User: The target is a STAS/SEC14 domain-containing protein from Gammaproteobacteria.

Target sequence: MQHGLNDVELQGNLFICRPKGAFNLEGVTEYETKFAHMAATLKGQVWGILNIYHDYETGGPDVQQRIWSQFNWSANHGCDFIGFVICNPLHEFAAKQTIKGIDIKQMKTFHDEPSAFAWIEQALQEANA

Starting minibinder: GLEEMVALVAEKGFSQKSTNQMAYALSKVKKFQAKRRREGESAEVKEDRKDLRKYLRALLEEVSAEYLKDIVRRMLALAA

Here is the predicted structure of the unmutated complex.
Amino acid sequence: MQHGLNDVELQGNLFICRPKGAFNLEGVTEYETKFAHMAATLKGQVWGILNIYHDYETGGPDVQQRIWSQFNWSANHGCDFIGFVICNPLHEFAAKQTIKGIDIKQMKTFHDEPSAFAWIEQALQEANA
Amino acid sequence: GLEEMVALVAEKGFSQKSTNQMAYALSKVKKFQAKRRREGESAEVKEDRKDLRKYLRALLEEVSAEYLKDIVRRMLALAA
């Protein structure tokens, strides 16, 4: 049975991801295909991902490894910026661990959506200018 | 031991969230211990300890059940 739902939306060259609940592998794989199809439309562009953790309850080790692989793929296929809107220190640790060892140009954490959007939209505008 | 306690979290009726948290935390403690055995007290190991212990202290504050608190306290001891 699938646990967790990630509402993935692409606005221009910015992915907006709102994961909800506690994930298992089925919950991750459910959105991966949609993500991959949307990312294919960005060939040749610098793009970004903003993860909004208001309702995110994480996943176990297998889920976290799969999310790492997704971010690693992204970093190698045009994703230069990853942002996290976090609510507590557990989200902060998870975000830091998720991108550990990935050659991402910039990663930042925020405590509110307006600040996160302001940062990543400006970063993407500058990178594609 | 600790691994058996974590394996029983779901069977004891705790939520998927709690089950994920204990399994993930244990995984990170085990990775930290292995890295410390390989590298000793390198700068990276010292930084990883700080991060892991900050996380474990926050987890201890978040969980309310004594069974889960006992698991986290044992993990804190291993990450000393």
């Amino acid at each position: 049975m699938q646990h967790g739902l990630n509402d993935v939306e692409l606005q221009g060259n910015l992915f907006i991801c709102r994961p909800k609940g506690a994930f298992n592998l089925e919950g991750v794989t459910e959105y991966e295909t949609k993500f991959a199809h949307m990312a294919a439309t960005l060939k040749g562009q610098v793009w970004g991902i903003l993860n909004i953790y208001h309702d995110y309850e994480t996943g176990g080790p297998d889920v976290q490894q799969r999310i790492w692989s997704q971010f690693n793929w992204s970093a190698n296929h045009g994703c230069d910026f990853i942002g996290f809107v976090i609510c507590n220190p557990l989200h902060e640790f998870a975000a830091k661990q998720t991108i550990k060892g990935i050659d991402i140009k910039q990663m930042k954490t925020f405590h509110d959506e307006p600040s996160a959007f302001a940062w990543i939209e400006q970063a993407l505008q500058e990178a594609n200018a | 031991g600790l691994e058996e306690m974590v394996a029983l979290v779901a069977e004891k009726g705790f939520s998927q969230k709690s089950t994920n948290q204990m399994a993930y935390a244990l995984s990170k403690v085990k990775k930290f211990q292995a890295k410390r055995r390989r590298e000793g007290e390198s700068a990276e190991v010292k930084e990883d300890r700080k991060d892991l212990r900050k996380y474990l202290r926050a987890l201890l504050e978040e969980v309310s059940a004594e069974y889960l608190k006992d698991i986290v306290r044992r993990m804190l001891a291993l990450a000393a």

Reply: The structures and binding effects here are all model predictions, so experiments might show something different.

User: Does the binder's K17E/E47Q variant bind more tightly than the starting design?

Reply: No, it is predicted to bind far less tightly, so the start remains the incumbent. Binder Lys17 lies against target Glu57, while binder Glu47 has no steady partner. The variant cannot be placed reliably. Repulsion from Glu57 is plausible, but neither mutation is tested alone.

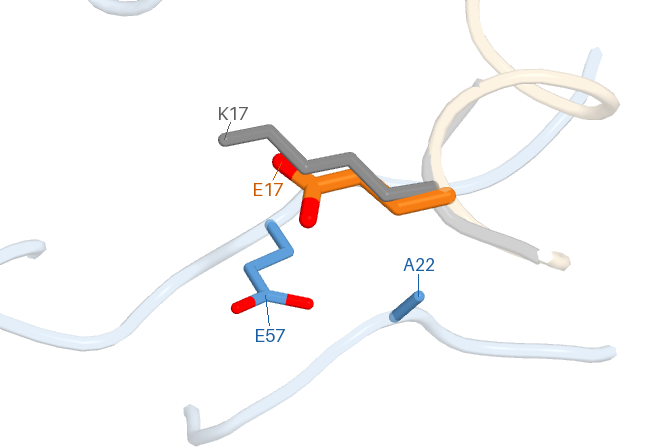
K17E overlaid on the earlier pose near target Ala22 and Glu57, with the old side chain gray, the new one orange and target residues blue. Each close-up shows one of several predicted models, with close polar atoms joined by dashes; the discussion ignores those that don't recur across predictions.

User: Is binding better after N20H/Y55L, or not?

Reply: It is predicted to be far worse. Binder Asn20 hydrogen-bonds to the backbone of target Phe23 and Thr58 and nestles against Gly59 and Gly60, while binder Tyr55 covers target Leu90 and Phe93. Altering both patches leaves no dependable pose.

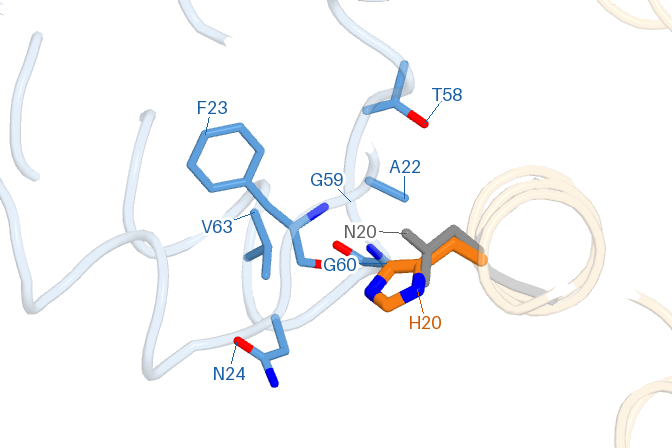
N20H overlaid on the earlier pose near target Phe23, Thr58, Gly59 and Gly60.

User: Would you expect A23S/A58R to help the binder engage?

Reply: No, it should hinder engagement. Binder Ala23 and Ala58 rest on target Pro61 and Pro89, respectively, and the variant's placement is uncertain. Arginine may be too bulky there, though the two effects cannot be separated.

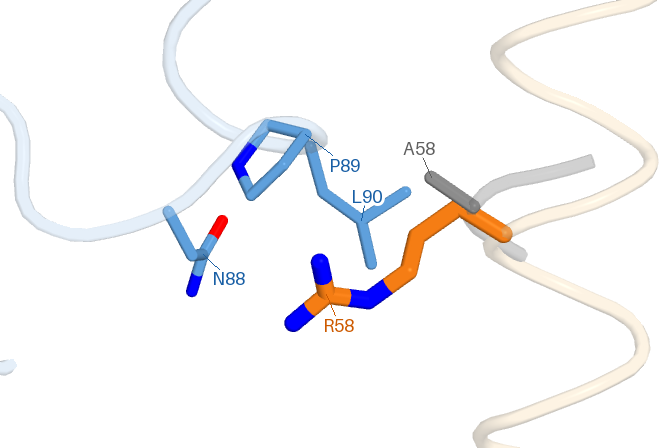
A58R beside target Asn88, Pro89 and Leu90.

User: Does the A23V variant bind more tightly than the incumbent?

Reply: No, far less tightly in the prediction. Binder Ala23 fits against target Pro61, whereas valine yields no convincing complex. Its branching next to the backbone may crowd the proline or strain the binder's second helix.

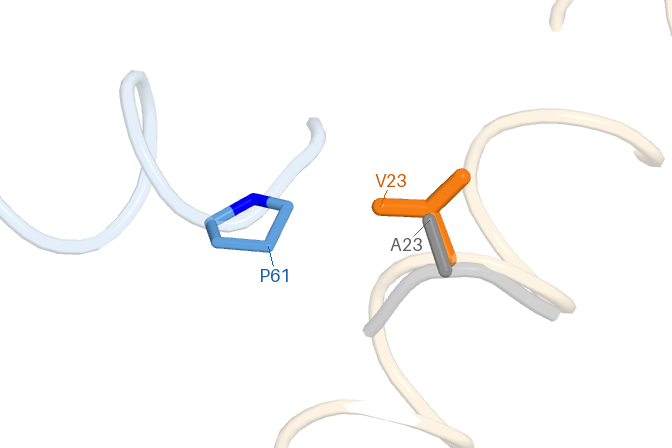
A23V beside target Pro61.

User: Is binding better after N20K/Y55A?

Reply: No, computed binding is far worse, with no clear docking position. Lysine probably cannot reproduce binder Asn20's hydrogen bonds to the target backbone, and alanine removes the ring covering target Leu90 and Phe93. Either could be responsible.

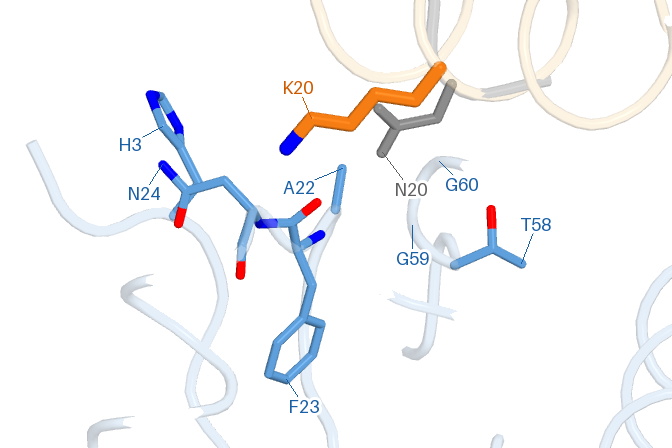
N20K overlaid on the earlier pose near target Phe23, Thr58, Gly59 and Gly60.

User: Should E62D help engagement?

Reply: No, predicted engagement seems about the same, and the mutation is not kept. Binder Glu62 only grazes target Leu90. The shorter aspartate settles against it, but an acid presumably gains little from a hydrocarbon partner.

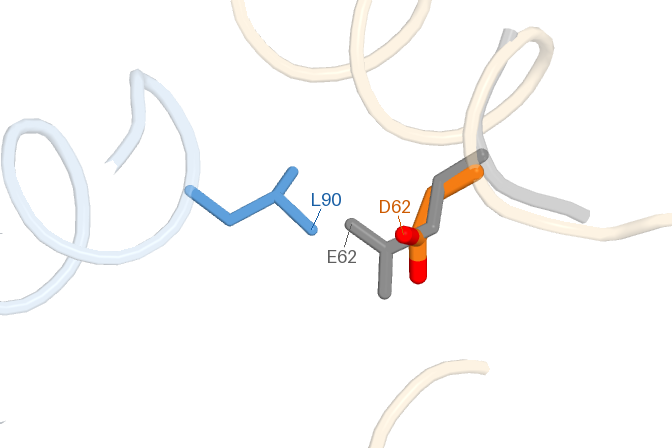
E62D beside target Leu90.

User: Does L59H tighten binding?

Reply: No, modelled binding is far weaker. Binder Leu59 meets target Leu90, and with histidine no reliable arrangement emerges. A polar ring may suit neither this nonpolar spot nor the binder's own helix packing.

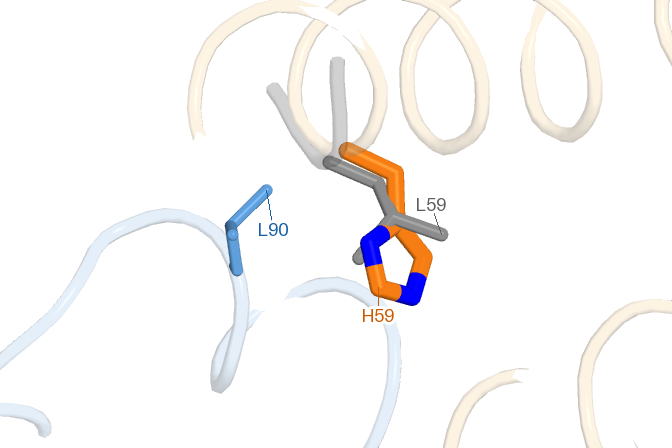
L59H beside target Leu90.

User: Is binding better after Y24S/Y55L, or not?

Reply: It is predicted to be far worse. Binder Tyr24 touches target Gln64 and Phe93, and binder Tyr55 also leans on Phe93. Without these rings the pose is unresolved, which suggests that covering that phenylalanine matters.

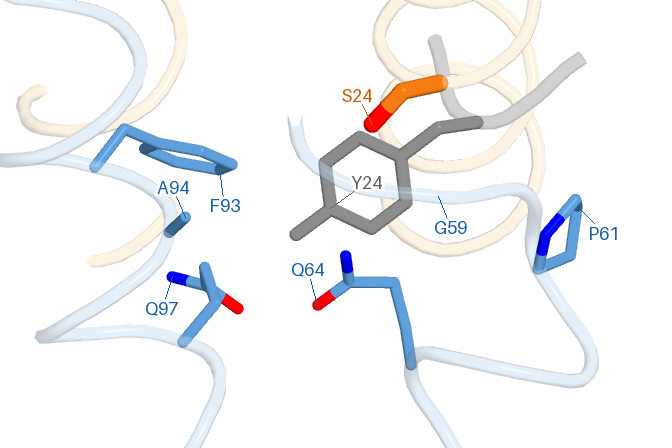
Y24S among target Pro61, Gln64, Phe93 and Gln97.

User: Would you expect D51W/L52W to help?

Reply: No, it should hinder engagement severely. Binder Asp51 forms a salt bridge with target Lys96, and binder Leu52 just brushes target Phe93. The variant has no trustworthy pose, perhaps because of the lost charge, the added bulk or both.

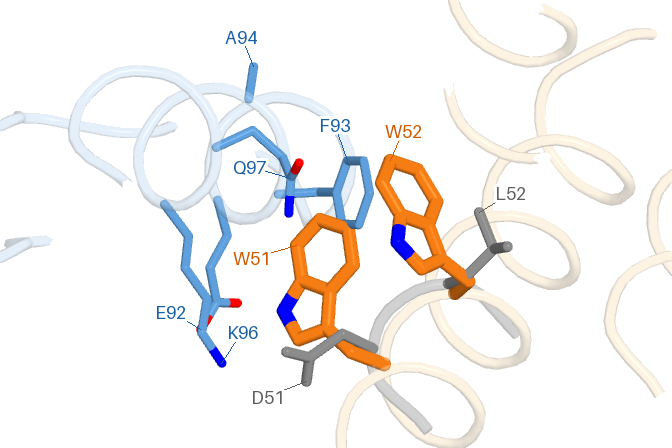
D51W/L52W overlaid on the earlier pose near target Glu92, Phe93, Lys96 and Gln97.

User: Does the A23D/Y24W variant bind more tightly than the incumbent?

Reply: Yes, more tightly by prediction, and it becomes the incumbent. Binder Asp23 touches target Pro61 as alanine does. Binder Trp24 keeps tyrosine's contacts with target Gln64 and Phe93 and also reaches Pro61, Ala94 and Gln97, although binder Leu59 eases away from target Leu90. The broader ring plausibly fills the space between two target helices, but its effect is not isolated.

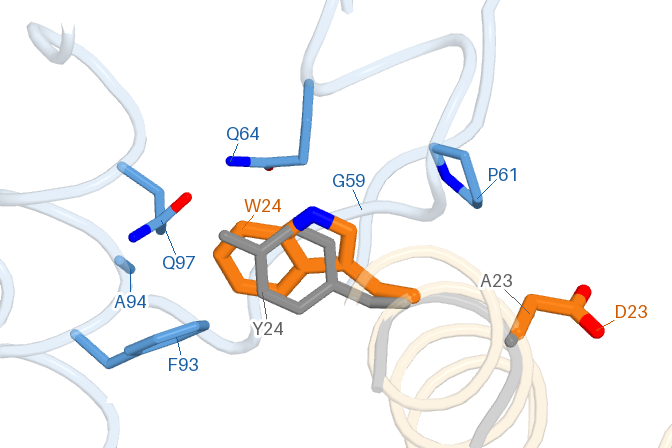
A23D/Y24W among target Pro61, Gln64, Phe93, Ala94 and Gln97.

User: Is binding better after D23S/E66S?

Reply: Better, yes, in the prediction, and both mutations carry forward. Binder Ser23 stays against target Pro61, binder position 66 has no steady target contact before or after, and binder Trp24 gains target Gly60. A small neutral residue may sit more comfortably by the proline, though E66S could contribute indirectly.

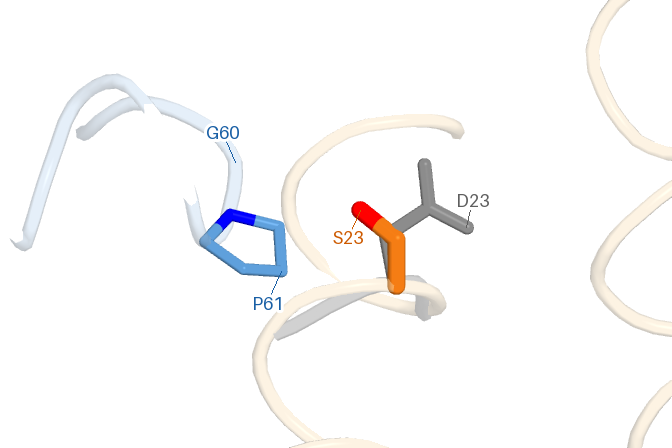
D23S beside target Gly60 and Pro61.

User: Would you expect S27F to help the binder engage?

Reply: No, it should hinder engagement greatly. Binder Phe27 touches target Pro61 as serine does, but binder Ser23 loses that proline and binder Trp24 loses a contact with target Thr58. The large ring may wedge the surfaces apart.

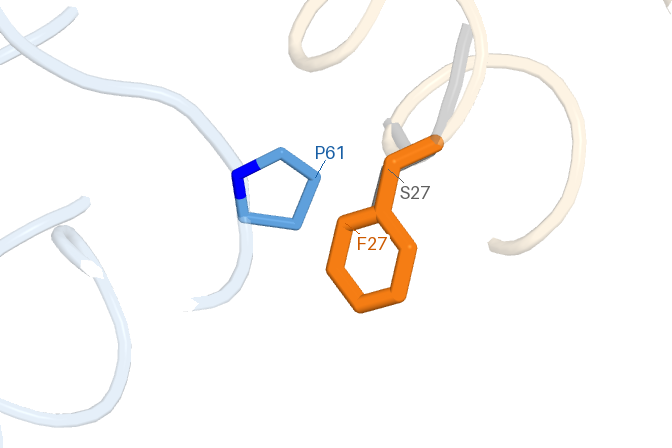
S27F beside target Pro61.

User: Does the Q16A/Y55I variant bind more tightly?

Reply: No, it is expected to bind far less tightly and has no settled pose. In the incumbent, binder Gln16 lies against target His3 and Ala22, and binder Tyr55 against target Leu90 and Phe93. Either shorter replacement may fail to reach its partners.

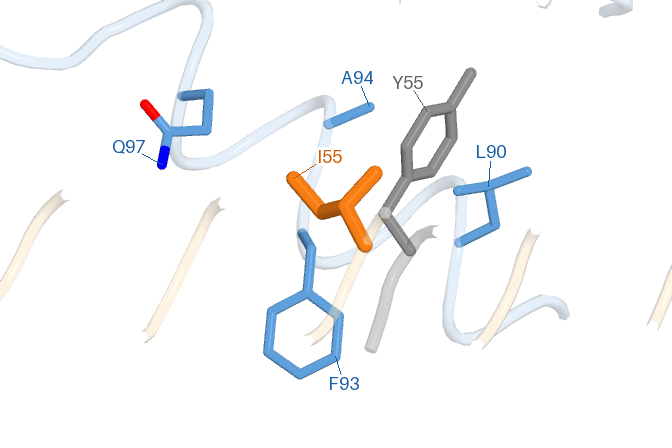
Y55I near target Leu90, Phe93, Ala94 and Gln97.

User: Is binding better after Y55M, or not?

Reply: Not better; predicted binding is about unchanged, so tyrosine stays. Methionine preserves the contacts with target Leu90 and Phe93, while binder Leu52 gains target Phe93 and binder Lys54 gains target Pro89. A long, flexible nonpolar chain can apparently stand in for the ring.

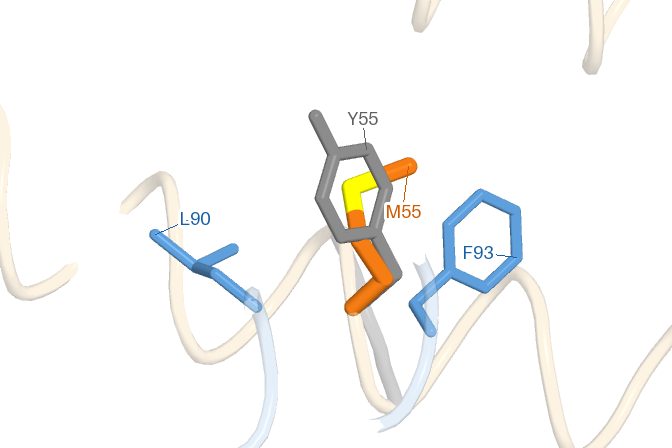
Y55M beside target Leu90 and Phe93.

User: Should S23G/D48I help engagement?

Reply: No, it is expected to hinder it badly, leaving the binder's position uncertain. Glycine removes the side chain touching target Pro61 and may loosen the helix, while isoleucine cannot make binder Asp48's salt bridge to target Lys100. Their shares of the loss are unknown.

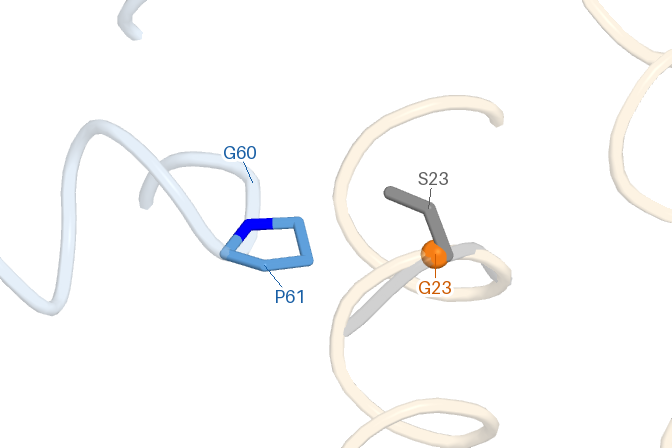
S23G beside target Gly60 and Pro61.

User: Does the K17R/E47W variant bind more tightly than the incumbent?

Reply: No, far less tightly as modelled, with no well-defined complex. In this incumbent, binder Lys17 and Glu47 form salt bridges with target Glu57 and Lys96, respectively. Arginine keeps its charge while tryptophan does not, but either change of shape could also hurt.

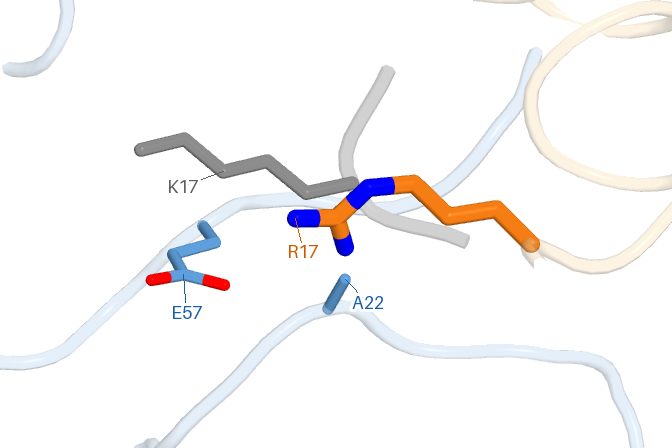
K17R overlaid on the earlier pose near target Ala22 and Glu57.

User: Is binding better after Q16I/L59D?

Reply: No, it is computed to be far worse, and the docking is unreliable. Isoleucine replaces a flexible polar chain beside target His3 and Ala22, and aspartate puts a charge where binder Leu59 skims target Leu90. Either may be a poor match.

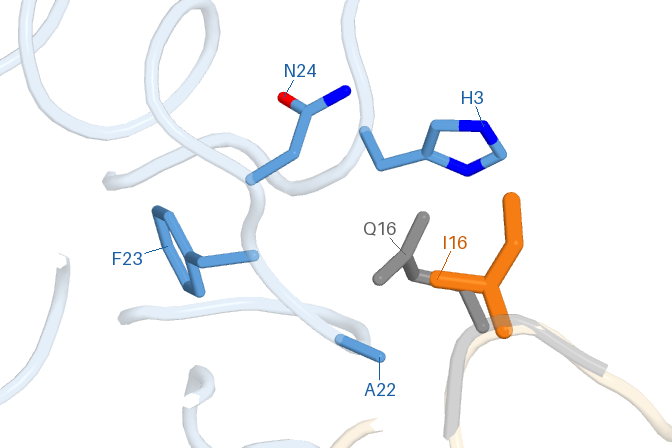
Q16I overlaid on the earlier pose near target His3, Ala22, Phe23 and Asn24.

User: Would you expect Y55H to help?

Reply: No, it should hinder engagement sharply. Histidine keeps target Phe93 but loses Leu90. Binder Trp24 also loses target Thr58 and Gly60, and binder Asp51 no longer presses against target Lys96. The smaller, more polar ring seems to cover the nonpolar patch poorly, unsettling the wider interface.

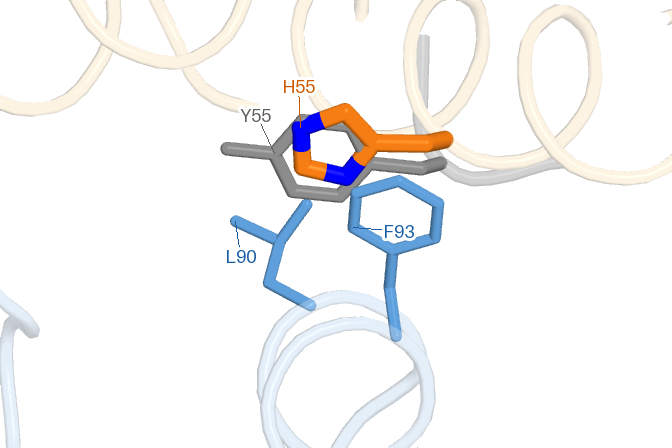
Y55H beside target Leu90 and Phe93.

User: Does the K28E variant bind more tightly than the incumbent?

Reply: Yes, it is predicted to bind more tightly, and it is kept. Like lysine, binder Glu28 touches target Phe93 and hydrogen-bonds to Gln97, though it no longer lies closely against that glutamine. These contacts do not explain the gain. A negative charge may better suit a target face bearing Lys96 and Lys100.

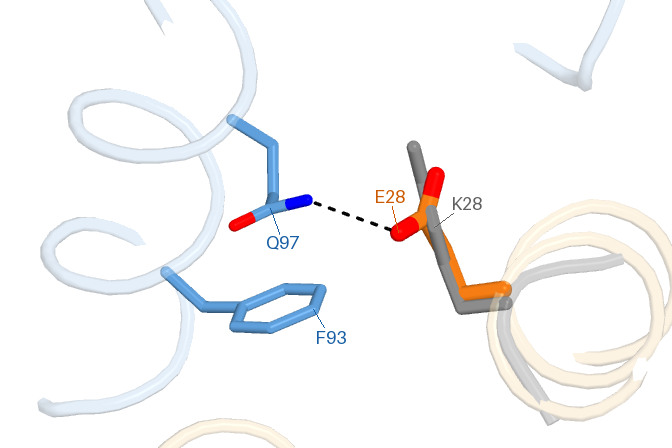
K28E beside target Phe93 and Gln97.

User: Which design is best overall?

Reply: It is the starting binder with A23S/Y24W/K28E/E66S, which has a confidently modelled interface and is predicted to bind far better than the start.

Final sequence: GLEEMVALVAEKGFSQKSTNQMSWALSEVKKFQAKRRREGESAEVKEDRKDLRKYLRALLEEVSASYLKDIVRRMLALAA

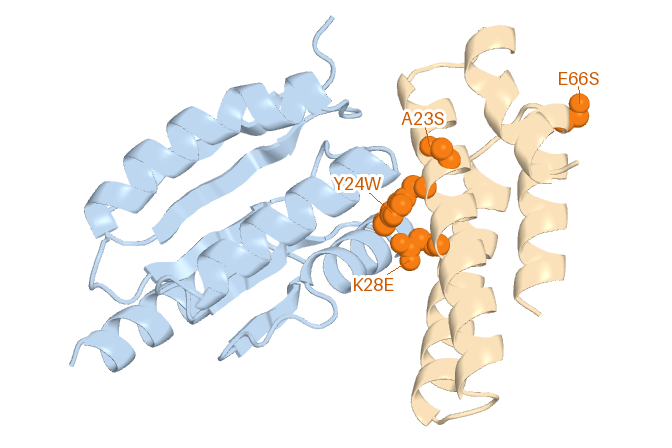
The final complex, with the target pale blue, the binder pale orange and the A23S/Y24W/K28E/E66S side chains as orange spheres.

User: What does this target want from a binder?

Reply: The predictions favor broad nonpolar cover around target Phe93. Binder Trp24 spans from there to target Pro61, while binder position 55 covers target Leu90 and Phe93 about equally well with tyrosine or methionine. Beside target Pro61, they favor small side chains such as serine at binder positions 23 and 27.

Polar contacts surround this core. Binder Asn20 hydrogen-bonds to the backbone of target Phe23, Thr58 and Gly60, binder Gln16 meets target His3 and Ala22, and binder Lys17 and Lys54 pair with target Glu57 and Glu92. Acids at binder positions 47, 48 and 51 pair with target Lys96 and Lys100. None of these positions is mutated alone, so the case for each is weaker than that for glutamate over lysine at binder position 28.

In the binder, the predictions argue against valine at 23, a bulky ring at 27 and histidine at 55 or 59. More tentatively, they disfavor replacing Asn20 or trading the salt-bridging acids for large hydrophobic residues.